Engineer: The target is a DUF5612 domain-containing protein from Methanobacteriaceae: MSTVAVVIKTEEKSGVLHGIADKLYERNYNIIYTHLFLEDNFGKIYMEITGVDDMSDLLRYISNIPNVVEVHAHKTLYETFGKRVIVVGDGEIMAKTLQGGIMEAELHNAHGETISVDGMIIGGGVEIQEAIHSLDKLPRINALVLSGSMMGGLITDEIIKLKENNNDLKIVSIDMLGDLDSVVDLVVNDPVQAGAMAVKLISDIDSYDDVLLDNKFLKS

The starting design is an 86-residue minibinder: SLRLYLFESGNVTIPIEALKVNDDDGVRYFFFVVVKEDDGASSRVKKLFVALDVSSLSSSSDDDDDEDAVQKVAQEIKEEILAEFS

This is the structural model for those sequences.
């Protein structure tokens, strides 16, 4: 159902996260995402939870767990930062793609739809297959932009795996990628347009009819 | 693996996501940062892209022992962001 988020401040003690998780399990809460780190001699935990009917009851329950110093409600990362476009590439093509995406995202942010555009630089020891594989762990990815003439067979399986974990993921390719036809949702030849179109493709407020071609190819 | 360092300072929220990428030459982290400032009446999103190679950090002795080094980079990113808001 709906996901809620909390920030929990704890005493610096081994096993505190496991203790919190055990207590949440007793009430059939499901922890979707969590991370613990130490700050100023306290544990800081960000946690996203499902199965919550009453936020006030959840906060009271957590506040009474041993070693919990403080708990407060927080917007989820999705509620705070919205949807995400990841641009994978390098050089001038990536810079132009980021420019187009950021400009379009700013228009959407001004209308209350938060969309972020981030880059992931490949090369210099990071191969594109390894970069795409790592994205399986990154939440909130709604679109992935692939720059240039990439090796289709090397990344097709990785993209399929990402889509299995995120059915709504959209793939935008800059240039024609024959081996990738089964996974690419949109091909755009102009990098600035590719960035802008990736944002429009995932937006709730853009009309699909305003920017959609009848096929999955868009020429600048 | 992914590490999230969620920093809060007043009405500013700074999630820093450190994404580990293994390759033949070692381990790299990509740091993704989105900054949101919310004063109830308006919001400002400041986008900061950071791609850092943390394989050069001096304190790692194995894969799981790099947490202190990665957190130190996240803290430095946070401090630079907050200086821009001061």
């Amino acid at each position: 159902m709906s996901t809620v988020a909390v920030v929990i401040k704890t005493e610096e003690k081994s096993g505190v996260l496991h203790g919190i998780a055990d207590k949440l399990y007793e009430r059939n809460y499901n922890i979707i995402y969590t991370h613990l780190f130490l700050e100023d001699n306290f544990g800081k935990i960000y946690m996203e939870i499902t199965g919550v009917d009453d936020m006030s009851d959840l906060l009271r329950y957590i506040s009474n767990i041993p070693n919990v110093v403080e708990v407060h409600a927080h917007k989820t990362l999705y509620e705070t930062f919205g949807k995400r476009v990841i641009v994978v590439g390098d050089g001038e093509i990536m810079a132009k793609t980021l420019q187009g995406g950021i400009m379009e995202a700013e228009l959407h942010n001004a209308h209350g739809e938060t969309i972020s555009v981030d880059g992931m630089i490949i090369g210099g020891g990071v191969e594109i297959q390894e970069a795409i594989h790592s994205l399986d762990k990154l939440p909130r990815i709604n679109a992935l932009v692939l720059s240039g003439s990439m090796m289709g067979g090397l990344i097709t399986d990785e993209i399929i795996k990402l889509k299995e974990n995120n059915n709504d993921l959209k793939i935008v390719s800059i240039d024609m990628l024959g081996d990738l036809d089964s996974v690419v949702d949109l091909v755009v030849n102009d990098p600035v347009q590719a960035g802008a179109m990736a944002v429009k493709l995932i937006s709730d407020i853009d009309s699909y009819d305003d920017v959609l071609l009848d096929n999955k190819f868009l020429k600048s | 693996s992914l590490r999230l360092y969620l920093f809060e300072s007043g009405n500013v929220t700074i999630p820093i996501e450190a994404l580990k990428v293994n390759d033949d030459d070692g381990v790299r982290y990509f740091f993704f940062v989105v900054v949101k400032e919310d004063d109830g009446a308006s919001s400002r999103v400041k986008k900061l892209f950071v791609a850092l190679d943390v394989s050069s950090l001096s304190s790692s002795s194995d894969d799981d022992d790099d947490e202190d080094a990665v957190q130190k980079v996240a803290q430095e990113i946070k401090e630079e962001i907050l200086a821009e808001f001061s």

Where does it sit?

Analyst: Its first strand lies against target Tyr33, His35, Phe37 and Tyr46. Its second and third strands reach target Leu77 and Phe81, the stretch from Asp118 to Val126, and the region around Leu138. All structures and changes in binding here are computed, not measured.

Engineer: What do p.Leu2Ile and p.Leu4Asp do in the binder's first strand?

Analyst: The candidate scores far below the starting design and has no reliable placement. Originally, Leu2 rests against target Leu138 and Pro139, and Leu4 against target Tyr33, Tyr46 and Leu77. Burying a charged aspartate among those rings and hydrocarbon is probably costly, though the isoleucine may contribute.

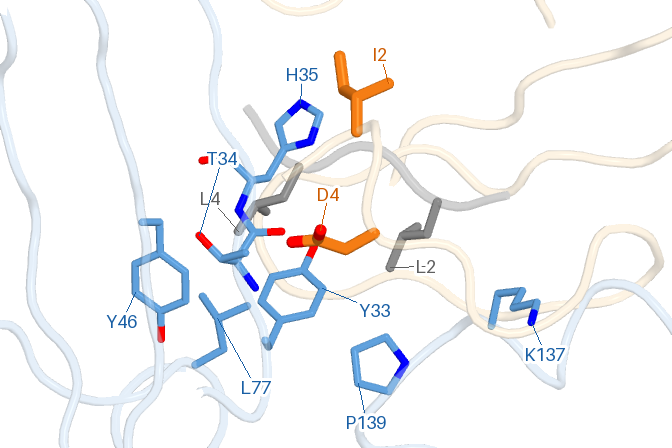
The p.Leu2Ile and p.Leu4Asp variant is laid onto the earlier pose near target Tyr33, Tyr46, Leu77 and Pro139, with old side chains gray, new ones orange and target residues blue. Dashes in these pictures mark polar contacts in a single prediction; the text follows the consensus of the predictions, so the two can differ.

Engineer: And p.Leu2Met with p.Leu4Thr?

Analyst: The modelled interaction gets weaker. Met2 keeps target Pro139 but loses Leu138. Thr4 hydrogen-bonds to target Tyr33 and His35 but no longer reaches Tyr46, and binder Arg28 loses its hold on target Gly124 and Val126. The new polar bonds may not repay the lost nonpolar contact. The starting design remains the working design.

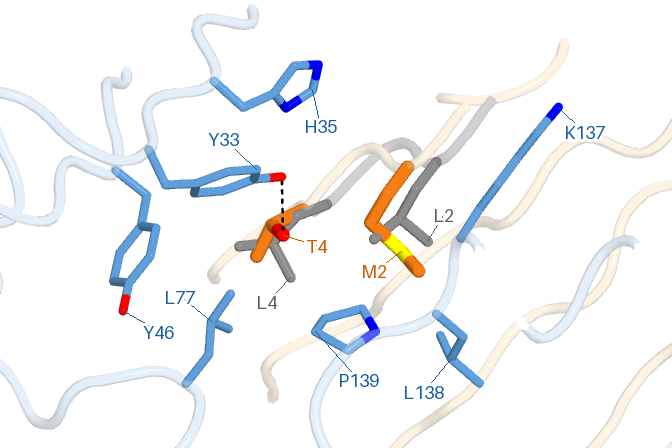
Substitutions p.Leu2Met and p.Leu4Thr are shown near target Tyr33, His35, Tyr46 and Pro139.

Engineer: What about p.Leu19Ile and p.Phe30Ala, in the second and third strands?

Analyst: This pair scores below the working design and is dropped. Binder residue 19 shifts from target Ser134 to Leu138 and Pro139. Phe30 covers target Met120, Ile121 and Val126, whereas alanine only grazes Leu138. Uncovering that hydrophobic patch is a likely cost, although neither substitution is seen alone.

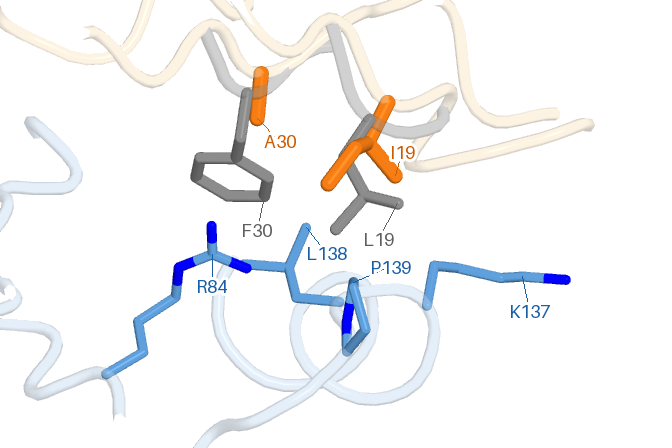
For p.Leu19Ile and p.Phe30Ala, the old binder is laid onto the new pose near target Arg84, Leu138 and Pro139.

Engineer: How do p.Val34Glu in the third strand and p.Phe49Pro in a loop fare?

Analyst: Together they make the modelled interaction stronger, and both enter the working design. Glu34 keeps valine's contact with target Phe81 and adds a salt bridge to target Arg140. Where Phe49 leans on target Gly119, Pro49 forms a backbone hydrogen bond with it. Binder Asp23 and Asp24 also stop crowding the like-charged target Glu130. Better charge matching may help, but the credit cannot be divided.

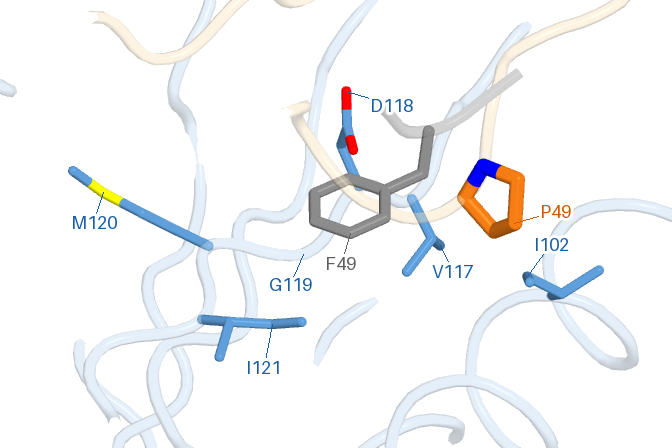
Substitution p.Phe49Pro is shown beside target Asp118, Gly119 and Met120.

Engineer: What happens with p.Leu6Trp in the first strand and p.Lys78Asn in the helix?

Analyst: The candidate falls far below the working design, with no dependable docked arrangement. Leu6 fits against target Tyr46 and His74 and bonds through its backbone to target Lys44, while Lys78 only brushes target Glu39. Tryptophan may be too bulky for that space, though the lost positive charge could matter too.

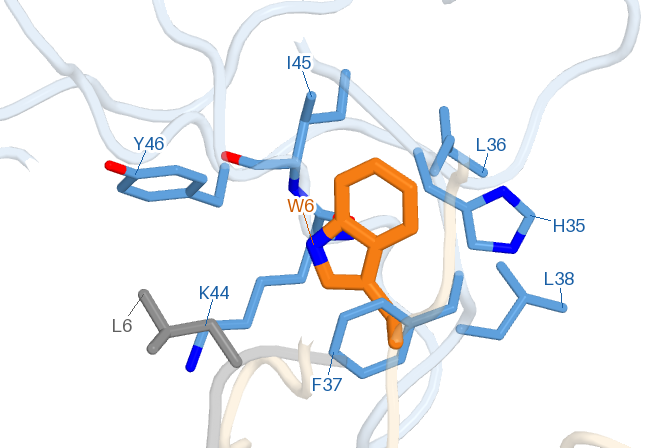
The p.Leu6Trp variant is laid onto the earlier pose near target Phe37, Lys44 and Tyr46.

Engineer: And p.Leu4Phe by itself?

Analyst: It scores above the working design and is carried forward. Phe4 retains leucine's contacts with target Tyr46 and Leu77 and trades Tyr33 for His35. A broad aromatic face plausibly suits these ring-bearing neighbours. Binder Leu6 also gains target Phe37, while binder Leu2 loses several contacts, so the effect extends along the strand.

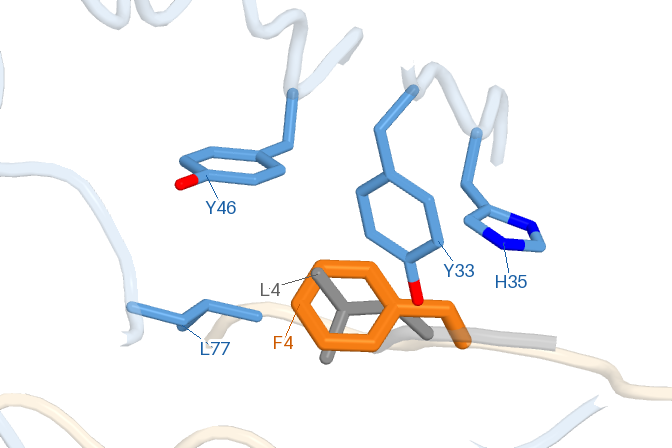
Substitution p.Leu4Phe is shown among target Tyr33, His35, Tyr46 and Leu77.

Engineer: What does p.Arg28Lys do in the third strand?

Analyst: The modelled interaction becomes much weaker, so arginine stays. Arg28 hydrogen-bonds to the backbone of target Gly123 and Gly124, whereas lysine keeps only the contact with target Val126. Arginine's forked tip can span neighbouring carbonyls, which may matter in this particular design. Binder Leu6 also loses target Phe37.

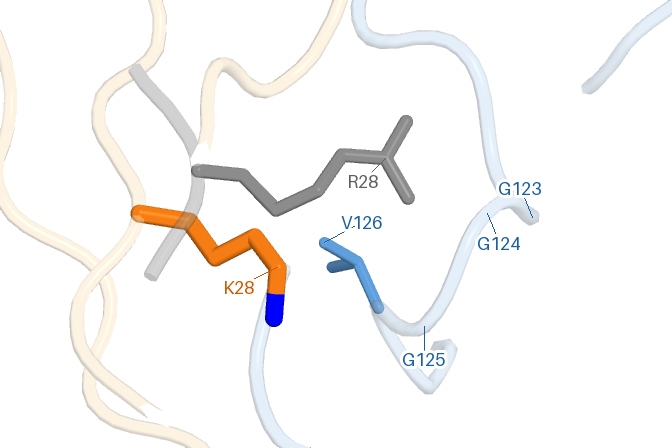
Substitution p.Arg28Lys is shown beside target Gly123, Gly124 and Val126.

Engineer: Suppose p.Arg28Lys comes with the loop substitution p.Lys47Gln?

Analyst: That scores far below the working design too, and its position on the target is uncertain. Lys47 ordinarily touches target Ser116, but there are no trustworthy new contacts to compare. Since Lys28 alone brings a large drop in this design, glutamine need not be responsible.

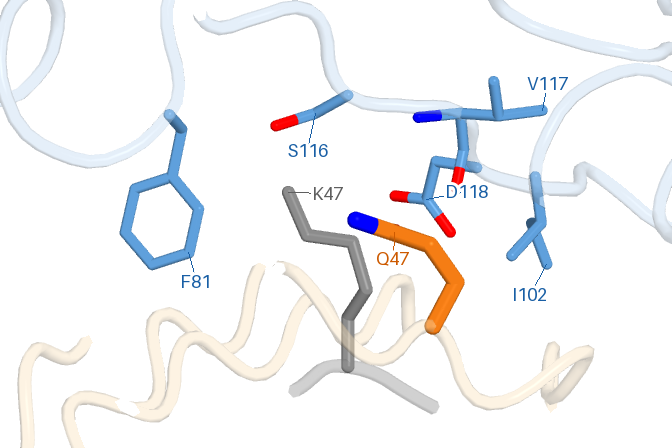
Substitution p.Lys47Gln is shown near target Ile102, Ser116, Val117 and Asp118.

Engineer: What about p.Pro15Leu and p.Ala51Val, in the second and fifth strands?

Analyst: The modelled interaction gets stronger, and this becomes the working design. Leu15 meets target Leu77 and Phe81 as proline does, but may fill that hydrophobic surface better and suit a strand more naturally. Val51 gives up alanine's backbone bond to target Gly119. Elsewhere, binder Phe4 gains target Phe37 and binder Thr13 gains target Phe81. The gain belongs to the pair.

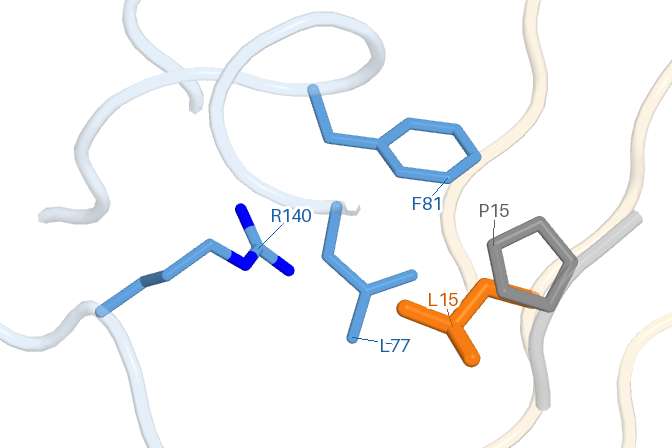
Substitution p.Pro15Leu is shown beside target Leu77, Phe81 and Arg140.

Engineer: How does p.Lys47Gln fare alone?

Analyst: It scores level with the working design and is not kept. Lys47 now has no lasting partner, while glutamine touches target Ile102, Ser116 and Val117 and bonds to the Val117 backbone. Losses may offset this: binder Phe30 lets go of target Ile121, and binder Glu34 loses its bond to target Ser116.

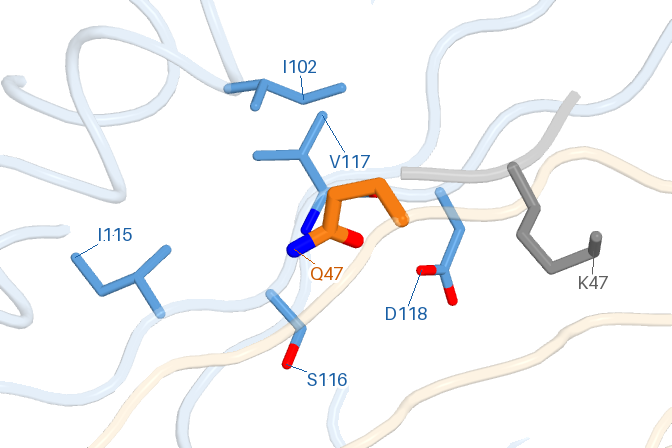
For p.Lys47Gln, the old binder is laid onto the new pose near target Ile102, Ser116 and Val117.

Engineer: And p.Ser42Gly, in a loop?

Analyst: The modelled interaction is essentially unchanged. Neither serine nor glycine makes sustained contact with the target, so there is probably little to gain here. Serine stays.

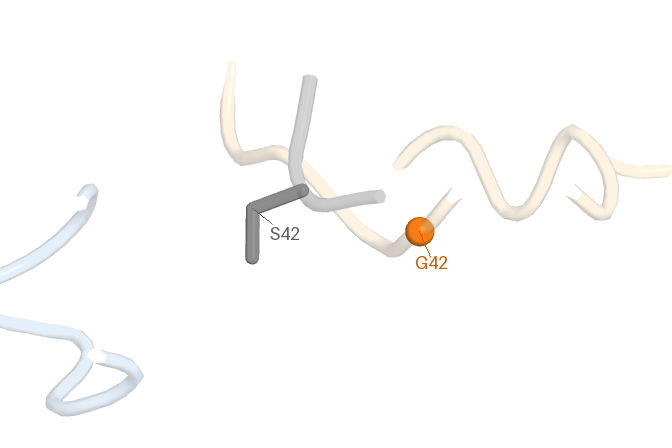
For p.Ser42Gly, the old binder is laid onto the new pose, with no target residue close enough to draw.

Engineer: What does p.Arg28Lys do in the current working design?

Analyst: This time it scores about the same, and it is not adopted. Lysine again keeps target Val126 and loses the backbone bonding, which here involves only target Gly124. Binder Val33 gains a backbone bond to target Asp118, and binder Glu34 adds contact with target Arg84 and Ser116. These may compensate, but the contacts do not fully explain the contrast with the earlier drop.

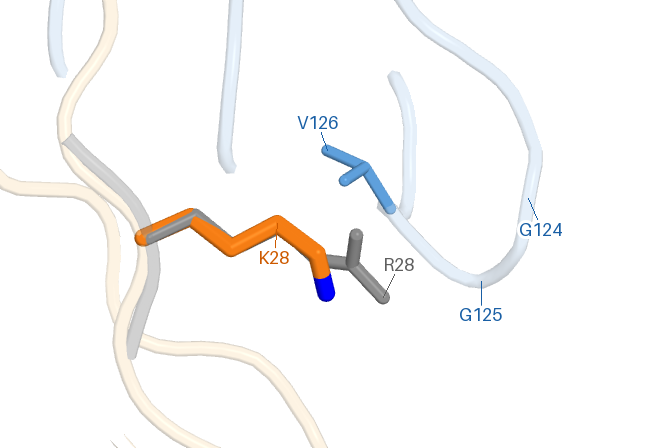
Substitution p.Arg28Lys is shown beside target Gly124, Gly125 and Val126.

Engineer: What about p.Phe7Val and p.Lys20Arg, in the first two strands?

Analyst: The modelled interaction holds steady, and neither is retained. Phe7 lies against target Glu39, which valine only skims. Lysine and arginine at binder position 20 both just graze target Ser134. These look like peripheral contacts.

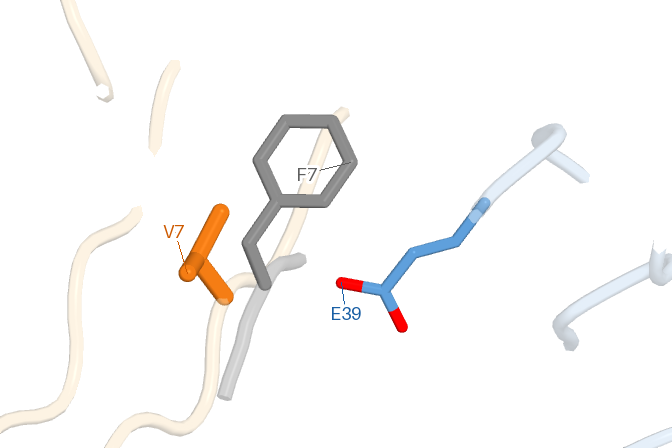
Substitution p.Phe7Val is shown beside target Glu39.

Engineer: And p.Phe4Leu with p.Val45Leu in the fourth strand?

Analyst: The candidate scores on a par with the working design, which stands. Leu4 keeps target His35 and picks up Tyr33, but loses Phe37, Tyr46 and Leu77. Binder residue 45 has no persistent target contact either way. Phenylalanine's earlier advantage may depend on the surrounding sequence, as the contacts leave this tie unexplained.

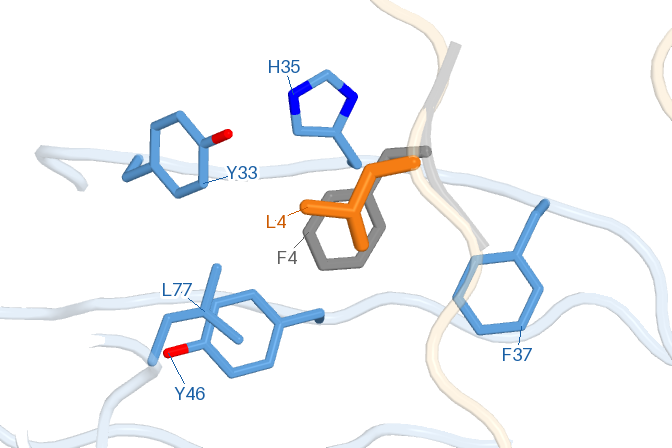
Substitution p.Phe4Leu is shown among target Tyr33, His35, Phe37, Tyr46 and Leu77.

Engineer: What comes of the loop substitution p.Asp23Thr?

Analyst: There is no appreciable change in the modelled interaction, so aspartate remains. Asp23 lightly touches target Gly125, Val126 and Glu127. Threonine settles against Gly125 and Val126, and binder Asp24 gains a backbone bond to Gly125. Removing an acid near Glu127 seems chemically sensible, yet brings no clear benefit.

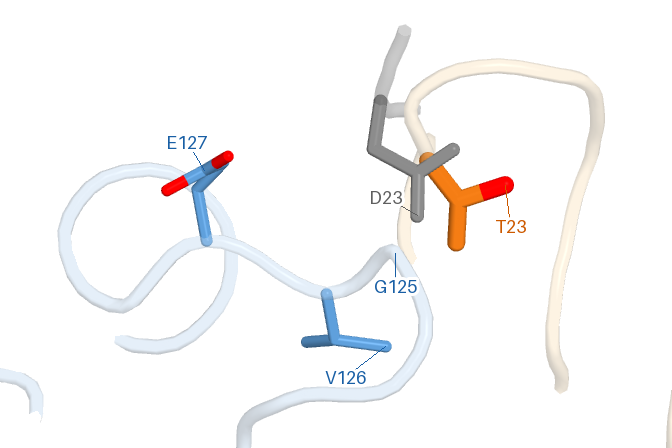
Substitution p.Asp23Thr is shown beside target Gly125, Val126 and Glu127.

Engineer: How about p.Lys47Gln with p.Val50Asn in the fifth strand?

Analyst: It scores neither above nor below the working design and is set aside. Unlike the unengaged lysine, Gln47 reaches target Ile102 and Ser116 and bonds to the Ile115 backbone. Binder residue 50 stays out of regular contact. Binder Phe30 and Glu34 suffer the same losses as with glutamine alone, suggesting a similar trade.

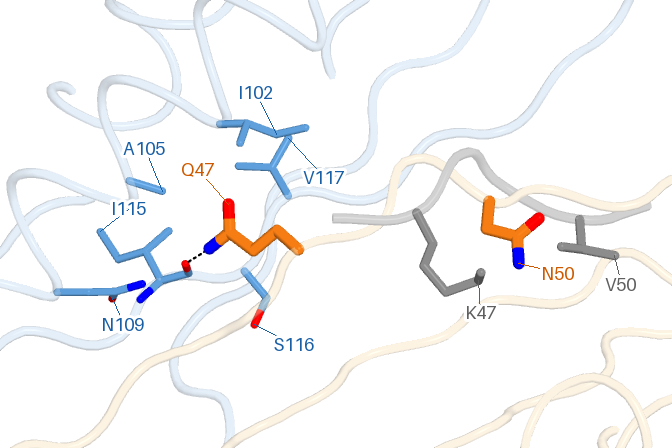
For p.Lys47Gln and p.Val50Asn, the old binder is laid onto the new pose near target Ile102, Ile115 and Ser116.

Engineer: And p.Val33Phe, in the third strand?

Analyst: The modelled interaction stays about as strong, and valine is kept. Val33 hardly meets target Asp118, while Phe33 bonds to it through the backbone, which needs no aromatic ring. Binder Lys78 meanwhile loses its salt bridge to target Glu39, possibly cancelling any benefit.

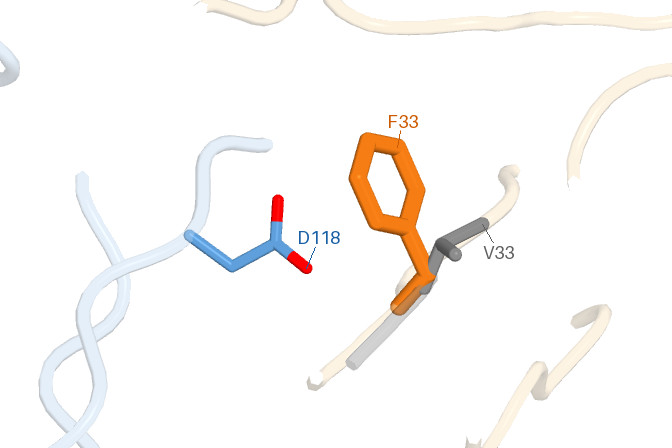
Substitution p.Val33Phe is shown beside target Asp118.

Engineer: Which design comes out best overall?

Analyst: The one carrying p.Leu4Phe, p.Pro15Leu, p.Val34Glu, p.Phe49Pro and p.Ala51Val. It scores far above the starting design, with a confidently predicted interface.

Its sequence is: SLRFYLFESGNVTILIEALKVNDDDGVRYFFFVEVKEDDGASSRVKKLPVVLDVSSLSSSSDDDDDEDAVQKVAQEIKEEILAEFS

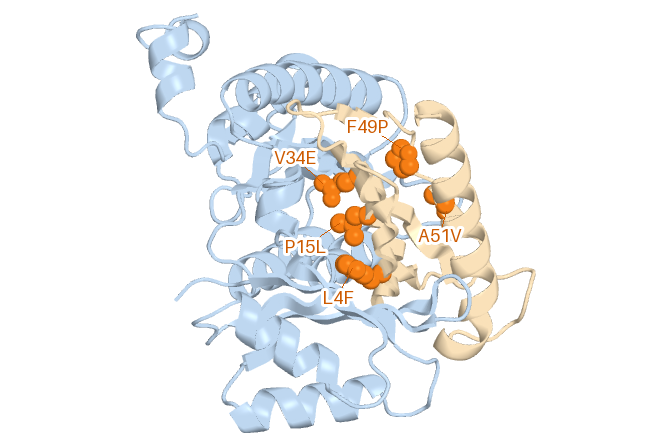
The final complex shows the target in pale blue and the binder in pale orange, with side chains that differ from the start as orange spheres.

Engineer: So what does this target want from a binder?

Analyst: The predictions favor hydrophobic side chains along the binder's strands. Position 4 suits phenylalanine, or in some settings leucine, near target His35 and Tyr46. Leu6 fits against target Phe37, Tyr46 and His74, and Leu15 against target Leu77 and Phe81. Aromatic Phe30 and Phe32 cover the surface around target Met120, though Phe32 is never varied.

Polar partners complete the modelled interface. Binder Glu17 and Glu34 pair with target Arg84, and Glu34 also with Arg140. Arginine is the safer choice at binder position 28, facing the backbone at target Gly124, because lysine is tolerated in only one setting. Leu15 and Glu34 arrive with Val51 and Pro49 respectively, so their individual value remains an inference.

The predictions argue against acidic or small polar residues at binder position 4, tryptophan at 6 and alanine at 30, although each appears only in a paired substitution. Extra contacts at binder positions 23, 33 and 47 bring no clear predicted gain, so the hydrophobic surfaces and their neighbouring charges look like the priority.